Interviewer: We start with a nanobody against a GrpB family protein from Lecanorineae.

Target: MEIWIYEYQASWPSDFEAIKSELAFDLALGQATYLTIEHVGSTAVPGLIGKNVIDILIVIPSADFHAGVLTRFKEALMCGEKQGGYYYLGNGGVQGRWSFKLHPCEPGLARVERHVYVAAEGSMPHRNYLALRDTLRVEPGLRDEYGAVKLEASVGEYDNVMQYATKKNGIVRKILRKAGWSEEEVDEKEAQAVKDWPRGLEI

Starting nanobody: QVQLVETGGGLVQPGGSLRLSCTASGFTFSSYAMTWYRQAPGKQRELVAVINYDGSRTNYTDSVRGRFTISRDNTKNMVYLQMNSLKPEDTAVYYCNVNKANSWGQGTQVTVSS

Modelled complex:
């Protein structure tokens, strides 16, 4: 399996801010409302290795997580004469999430790669993204352990998908427990993320 | 927490002008796009204009394009709507917004009447 892993890039915070500004304009123009636009994932953690992809979480009121509001987000973000050039991917294998990616660029037009997610306030995806980010920002040991798992996957050290998933779940459990999650909450999160297997790193 | 205070509305004759102001607080104003909406009696609130965080991009609903100008002053946390060549159909309560849930002000009434 081939995975492109980068050392933490000093440009990632400013890349996020630029993308956030683009999203805020497009969402306002499309009349899509939100609570926050968050930098999440590996690029949101200084010193953590990761893919060169800016992960973004748009948090909305839980009452708004339904098909009518989804249509509004699609209209605001998807390809068209006036909007940001995304396409909708459904939940992308994670329950409680709307996923958008950039439509492939035309030749000569390059944009920083990003994944844009939308989740309800207080949902498992929202809590998980923030717990991982916030804990890793202040726990260098856990950050480096998580980075080691990613690096091992990138060089093909794991024999199969299950071996990688076991190690990944192990470090994610440590991180979430440090964030104050109960074992029961972590078990529920793992059950909801079944479709992440086998995707992403090794998967 | 987000607070938005609209001012500058009033009664004006057709063809006249008004300038609306909005003072914003409770969020990092210079990081967000700002909008003006309006709501006529018995109608849904509709978008009027949008401006990006630094003022470099704007857009307008078709019925006001060329007559209204949105602008902002990030040093004062203010957004403005200059309304020229006003028509009776512009009569509405006008609201500024940052497109965050539960973040509406009281609005300011604009009445265009001969």

How does it sit?

Designer: All structures and binding effects here are computed, not measured. Numbering runs sequentially along each chain, without an antibody scheme. The nanobody's CDR2 gathers around target Phe25 and Leu29 on a helix, with binder Arg57 forming a salt bridge to target Asp26. CDR1 lies against the same helix, framework residues meet target Gln31, and CDR3 hydrogen-bonds to the target backbone just beyond.

Interviewer: What does Val50Ile do?

Designer: Predicted binding is about the same, so the starting design remains the incumbent, our running best. In CDR2, valine touches target Phe25 and Leu29, while the larger isoleucine keeps only Phe25, in a different pose.

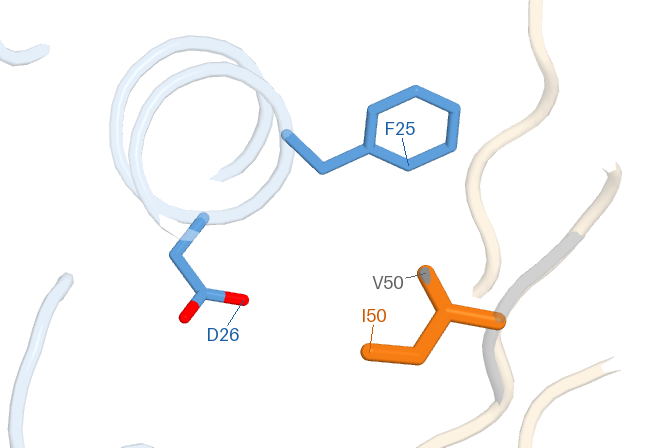
Val50Ile near target Phe25 and Asp26, with the old binder overlaid on the new pose (old side chain gray, new orange, target blue). These views use one predicted model apiece and draw its polar contacts as dashes; a bond that most other predictions lack is treated as absent in the text.

Interviewer: And Tyr32Ser with Val98Ile?

Designer: The modelled interaction gets weaker. Tyr32 in CDR1 rests against target Lys20 and Tyr34, and Val98 in CDR3 grazes that same target tyrosine. The candidate has no reliable placement, and neither mutation can be singled out.

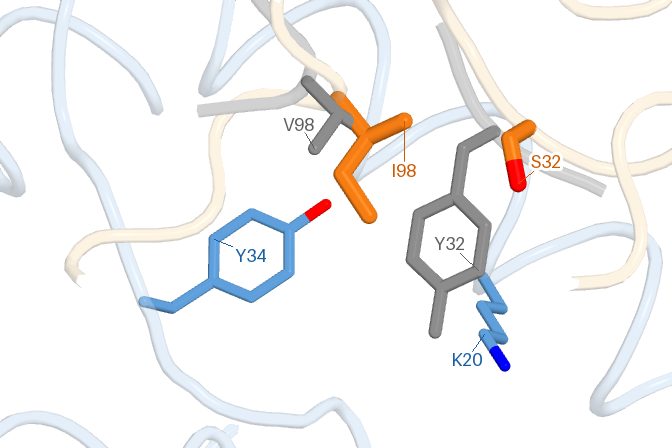
Tyr32Ser and Val98Ile with target Lys20 and Tyr34.

Interviewer: What about Asn59His?

Designer: It is expected to help, and this candidate becomes the incumbent. Both side chains contact target Leu29 from CDR2. The ring may cover leucine better, though the unchanged contact does not establish that.

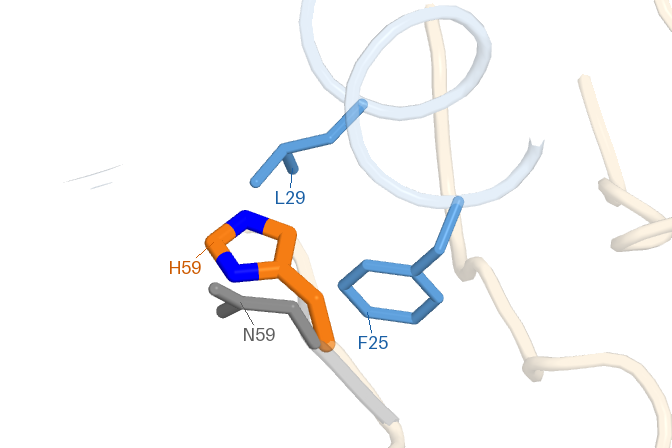
Asn59His with target Phe25 and Leu29.

Interviewer: How does Asn52Tyr fare?

Designer: The modelled interaction gets much weaker. Asn52 in CDR2 lies against target Phe25, and with tyrosine no dependable pose emerges. Perhaps the space cannot take a large ring.

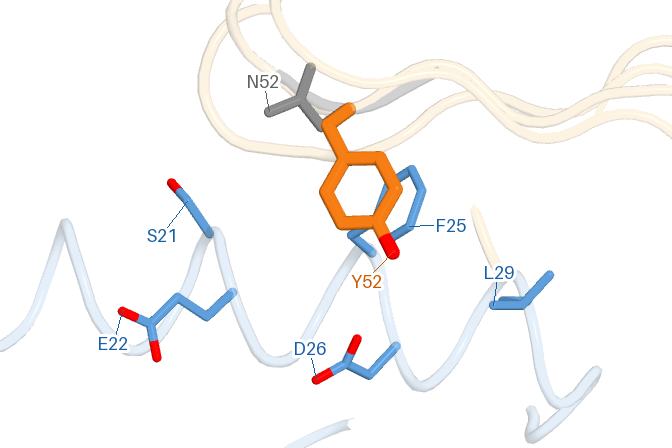
Asn52Tyr overlaid on the earlier pose, near target Ser21, Phe25 and Asp26.

Interviewer: And Tyr32Val?

Designer: That is expected to hurt badly. In the incumbent, binder Tyr32 hydrogen-bonds to target Lys20 and leans on both it and target Tyr34. Valine lacks the reach and the hydroxyl, which may explain why its placement is uncertain.

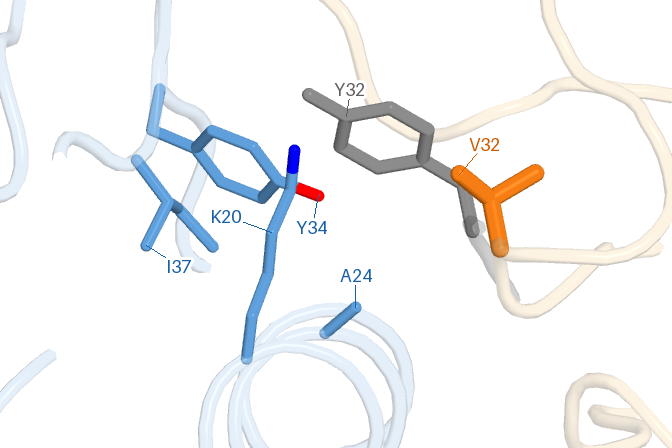
Tyr32Val with target Lys20, Ala24, Tyr34 and Ile37.

Interviewer: Suppose Tyr32Met comes with Tyr53Phe?

Designer: The modelled interaction is far weaker. The pair replaces the ring beside target Lys20 and Tyr34 and removes a hydroxyl from the CDR2 residue touching target Ser21. No trustworthy pose results, and the effects cannot be separated.

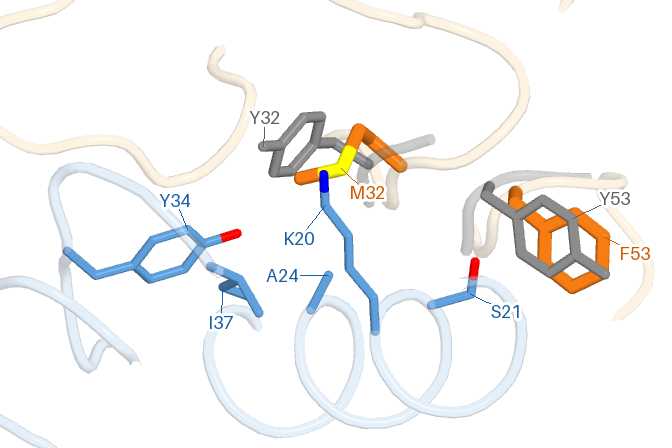
Tyr32Met and Tyr53Phe with target Lys20, Ser21 and Tyr34.

Interviewer: What happens with Asn99Glu?

Designer: It is expected to hurt greatly. Asn99 in CDR3 nestles against target Ala28, and its backbone hydrogen-bonds to that of target Tyr34. Glutamate leaves the pose unresolved, possibly because a longer, charged side chain fits poorly so near the target backbone.

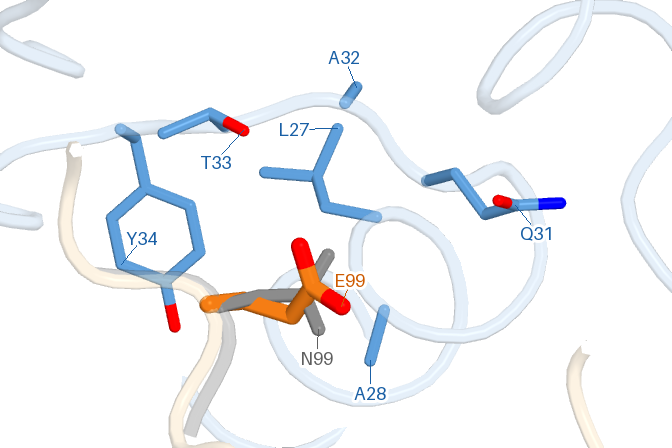
Asn99Glu with target Ala28, Ala32 and Tyr34.

Interviewer: And Ser31Gly?

Designer: Predicted binding is essentially unchanged, so serine stays. It only brushes target Glu17, Lys20 and Ser21 from CDR1, and glycine just skims Lys20, suggesting there is little to lose.

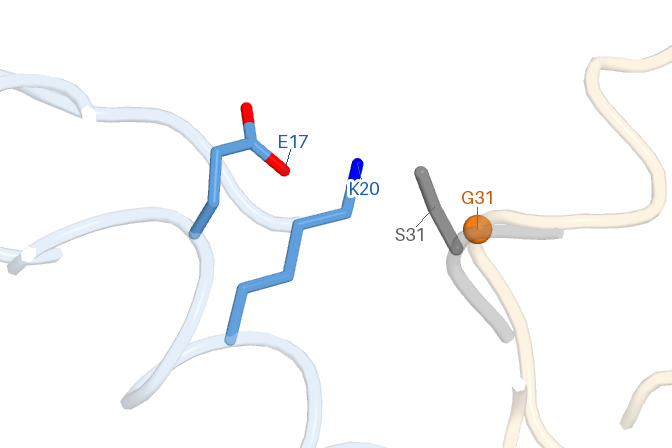
Ser31Gly with target Glu17 and Lys20.

Interviewer: What about Tyr53His?

Designer: The modelled interaction gets much stronger, and His53 joins His59 in the incumbent. Either ring sits against target Ser21, while binder Ala101 loses its contact with target Pro61. A smaller polar ring may suit serine, but the contacts do not explain so large a gain.

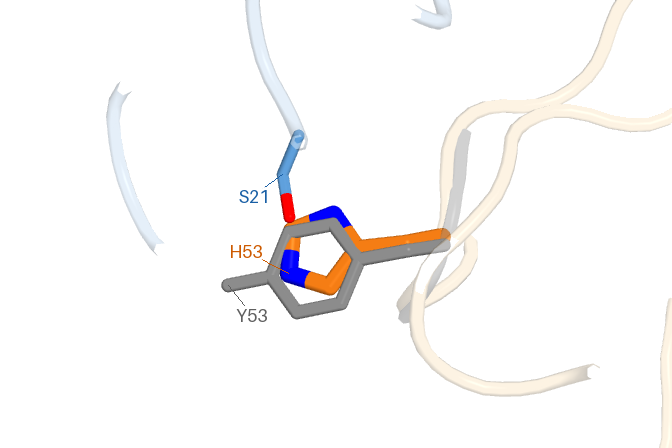
Tyr53His with target Ser21.

Interviewer: How does His59Asp compare?

Designer: It is expected to hurt. Aspartate still touches target Leu29, but a carboxylate is probably a poorer neighbour for leucine. Elsewhere, binder Thr35 gains contact with target Ala28, and binder Tyr32 stops packing against target Lys20.

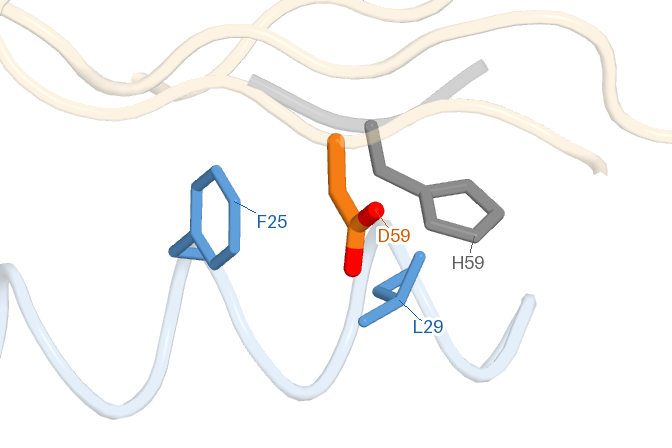
His59Asp with target Phe25 and Leu29.

Interviewer: And Ser31Tyr with Arg57Thr?

Designer: Together they make the modelled interaction far weaker, with no convincing pose. Binder Ser31 is peripheral, whereas Arg57 lies on target Phe25 and pairs with target Asp26. Threonine cannot form that salt bridge, but the added bulk at 31 could also be responsible.

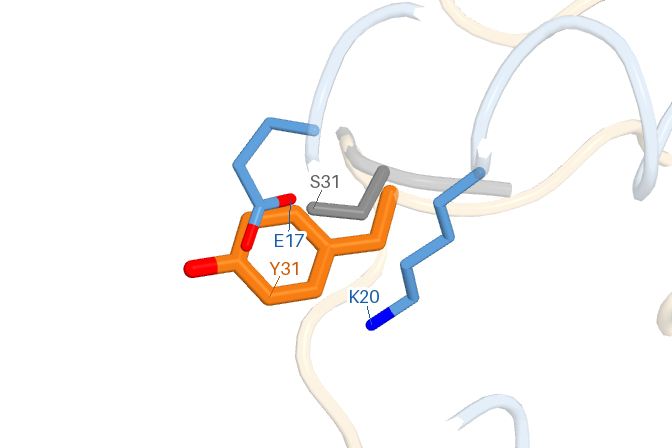
Ser31Tyr overlaid on the earlier pose, near target Glu17 and Lys20.

Interviewer: What do Thr58Arg and Asn99Met do together?

Designer: They are expected to hurt severely. Thr58 in CDR2 hardly reaches target Phe25, while binder Asn99 engages target Ala28 and the Tyr34 backbone. This candidate cannot be placed reliably. Losing asparagine is a plausible cause, given Asn99Glu, but is not isolated here.

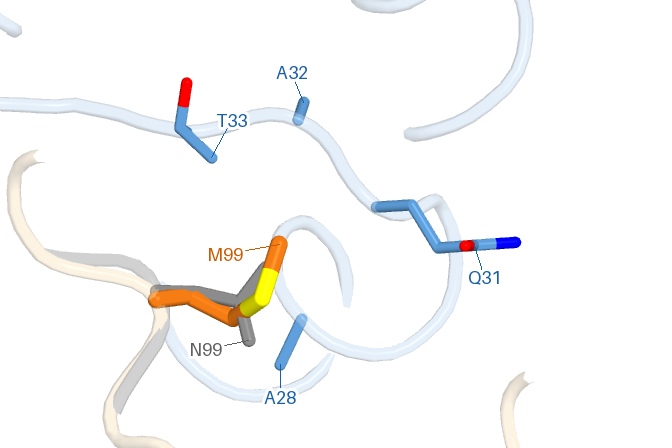
Asn99Met with target Ala28, Gln31, Ala32 and Thr33.

Interviewer: And Ala101Pro?

Designer: The modelled interaction weakens. Alanine in CDR3 shares a backbone hydrogen bond with target Tyr34. Proline, which has no backbone NH, trades that for packing against target Thr33, Leu35 and Pro61. Binder Asn99 gains a hydrogen bond to the target's Ala32 backbone, but binder Tyr32 and Leu47 lose their packing with target Lys20 and Gln31, respectively.

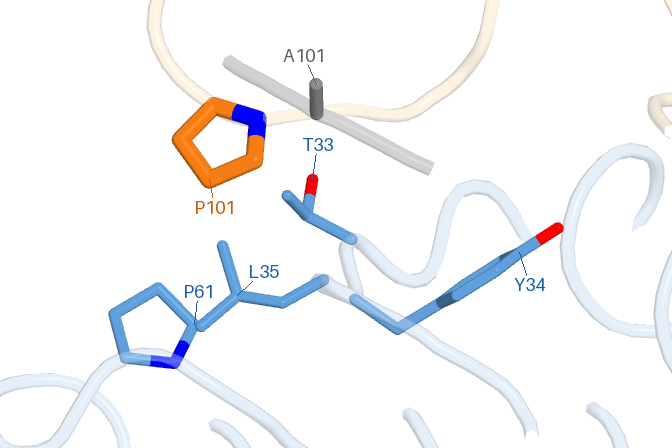
Ala101Pro with target Thr33, Tyr34, Leu35 and Pro61.

Interviewer: What about Thr58Asp?

Designer: This mutation is expected to hurt. Both residues only graze target Phe25, so the contacts offer no explanation.

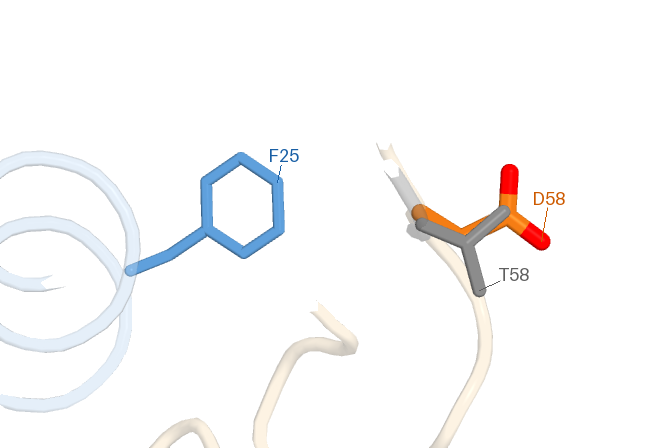
Thr58Asp with target Phe25.

Interviewer: How does Tyr32Val fare on the present incumbent?

Designer: Again the modelled interaction is much weaker. Tyrosine still hydrogen-bonds to target Lys20 and touches target Tyr34, and valine yields no settled pose even with binder His53 present.

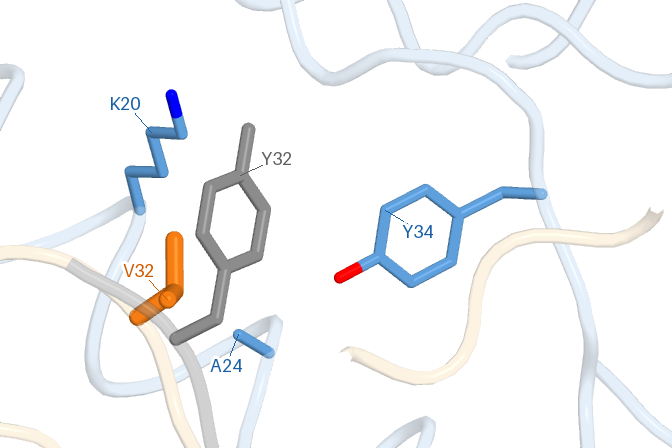
Tyr32Val with target Lys20, Ala24 and Tyr34.

Interviewer: And Tyr32Glu with Ala101Pro?

Designer: The modelled interaction gets stronger, and both mutations enter the incumbent. Glutamate exchanges tyrosine's contacts with target Lys20 and Tyr34 for a hydrogen bond to Tyr34. Proline again swaps its backbone bond for packing against target Thr33, Leu35 and Pro61. Binder Asn99 loses its backbone bond to target Tyr34 but gains bonds to the backbone of target Leu27 and Ala32. Binder His59 picks up target Phe25, and binder Leu47 leaves target Gln31.

Since proline alone is expected to hurt, glutamate makes the difference in this background, perhaps by giving target Tyr34 a new polar partner. Its effect without proline is unknown.

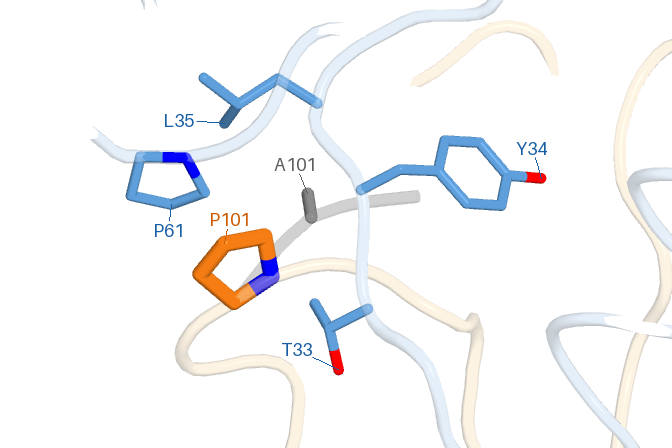
Ala101Pro with target Thr33, Tyr34, Leu35 and Pro61.

Interviewer: What about Ala33Gly with Lys100Met?

Designer: That pair is expected to hurt greatly. Ala33 in CDR1 lightly touches target Ala24, Phe25 and Ala28, and Lys100 in CDR3 hydrogen-bonds to the target's Leu35 backbone. The candidate lacks a credible pose. Glycine may loosen its loop, and methionine lacks lysine's hydrogen-bonding amine, so either could matter.

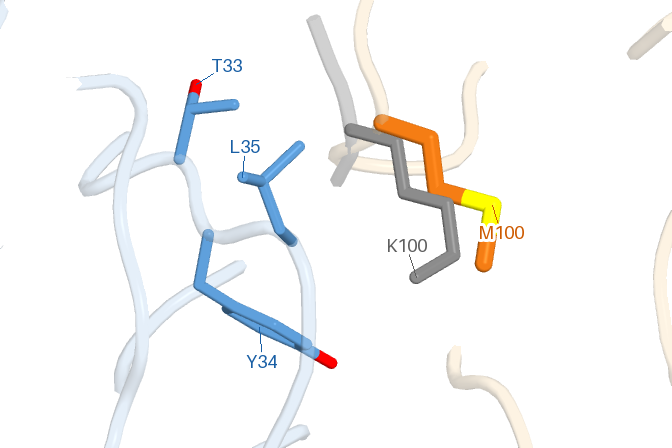
Lys100Met overlaid on the earlier pose, near target Thr33, Tyr34 and Leu35.

Interviewer: Which design comes out best overall?

Designer: The one carrying Tyr32Glu, Tyr53His, Asn59His and Ala101Pro. Its modelled interaction is far stronger than the starting design's, and its interface is predicted with confidence.

Final nanobody: QVQLVETGGGLVQPGGSLRLSCTASGFTFSSEAMTWYRQAPGKQRELVAVINHDGSRTHYTDSVRGRFTISRDNTKNMVYLQMNSLKPEDTAVYYCNVNKPNSWGQGTQVTVSS

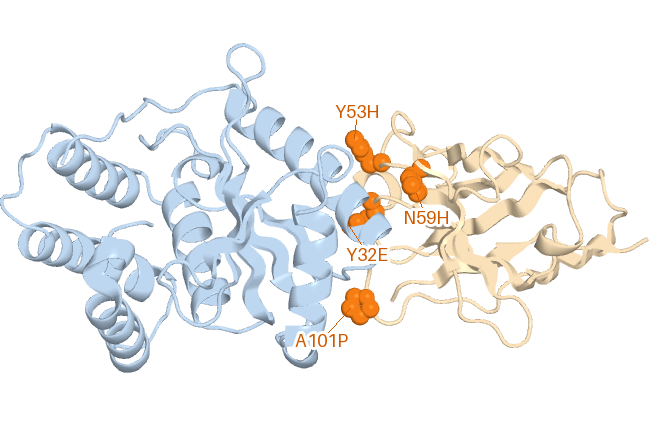
The final complex, with the target pale blue, the binder pale orange and side chains that differ from the start as orange spheres.

Interviewer: So what does this target want from a binder?

Designer: Along the helix, the predictions favor histidine at binder 53, which hydrogen-bonds to target Ser21 in the final model, and histidine at 59, over target Phe25 and Leu29. Binder Leu47, Val50 and Asn52 complete the cover of that hydrophobic patch, and Arg57 adds a positive charge opposite target Asp26.

Beyond the helix, they favor keeping binder Asn99 and probably Lys100 as hydrogen-bond donors to the target backbone. They also favor binder Glu32 together with Pro101, the former bonding to target Tyr34 and the latter resting against target Thr33, Leu35 and Pro61.

In the binder, they disfavor tyrosine at 52, valine at 32, acidic residues at 58, 59 or 99, and Pro101 while Tyr32 remains. Mutations expected to hurt only as part of a pair deserve caution, though their individual effects remain open.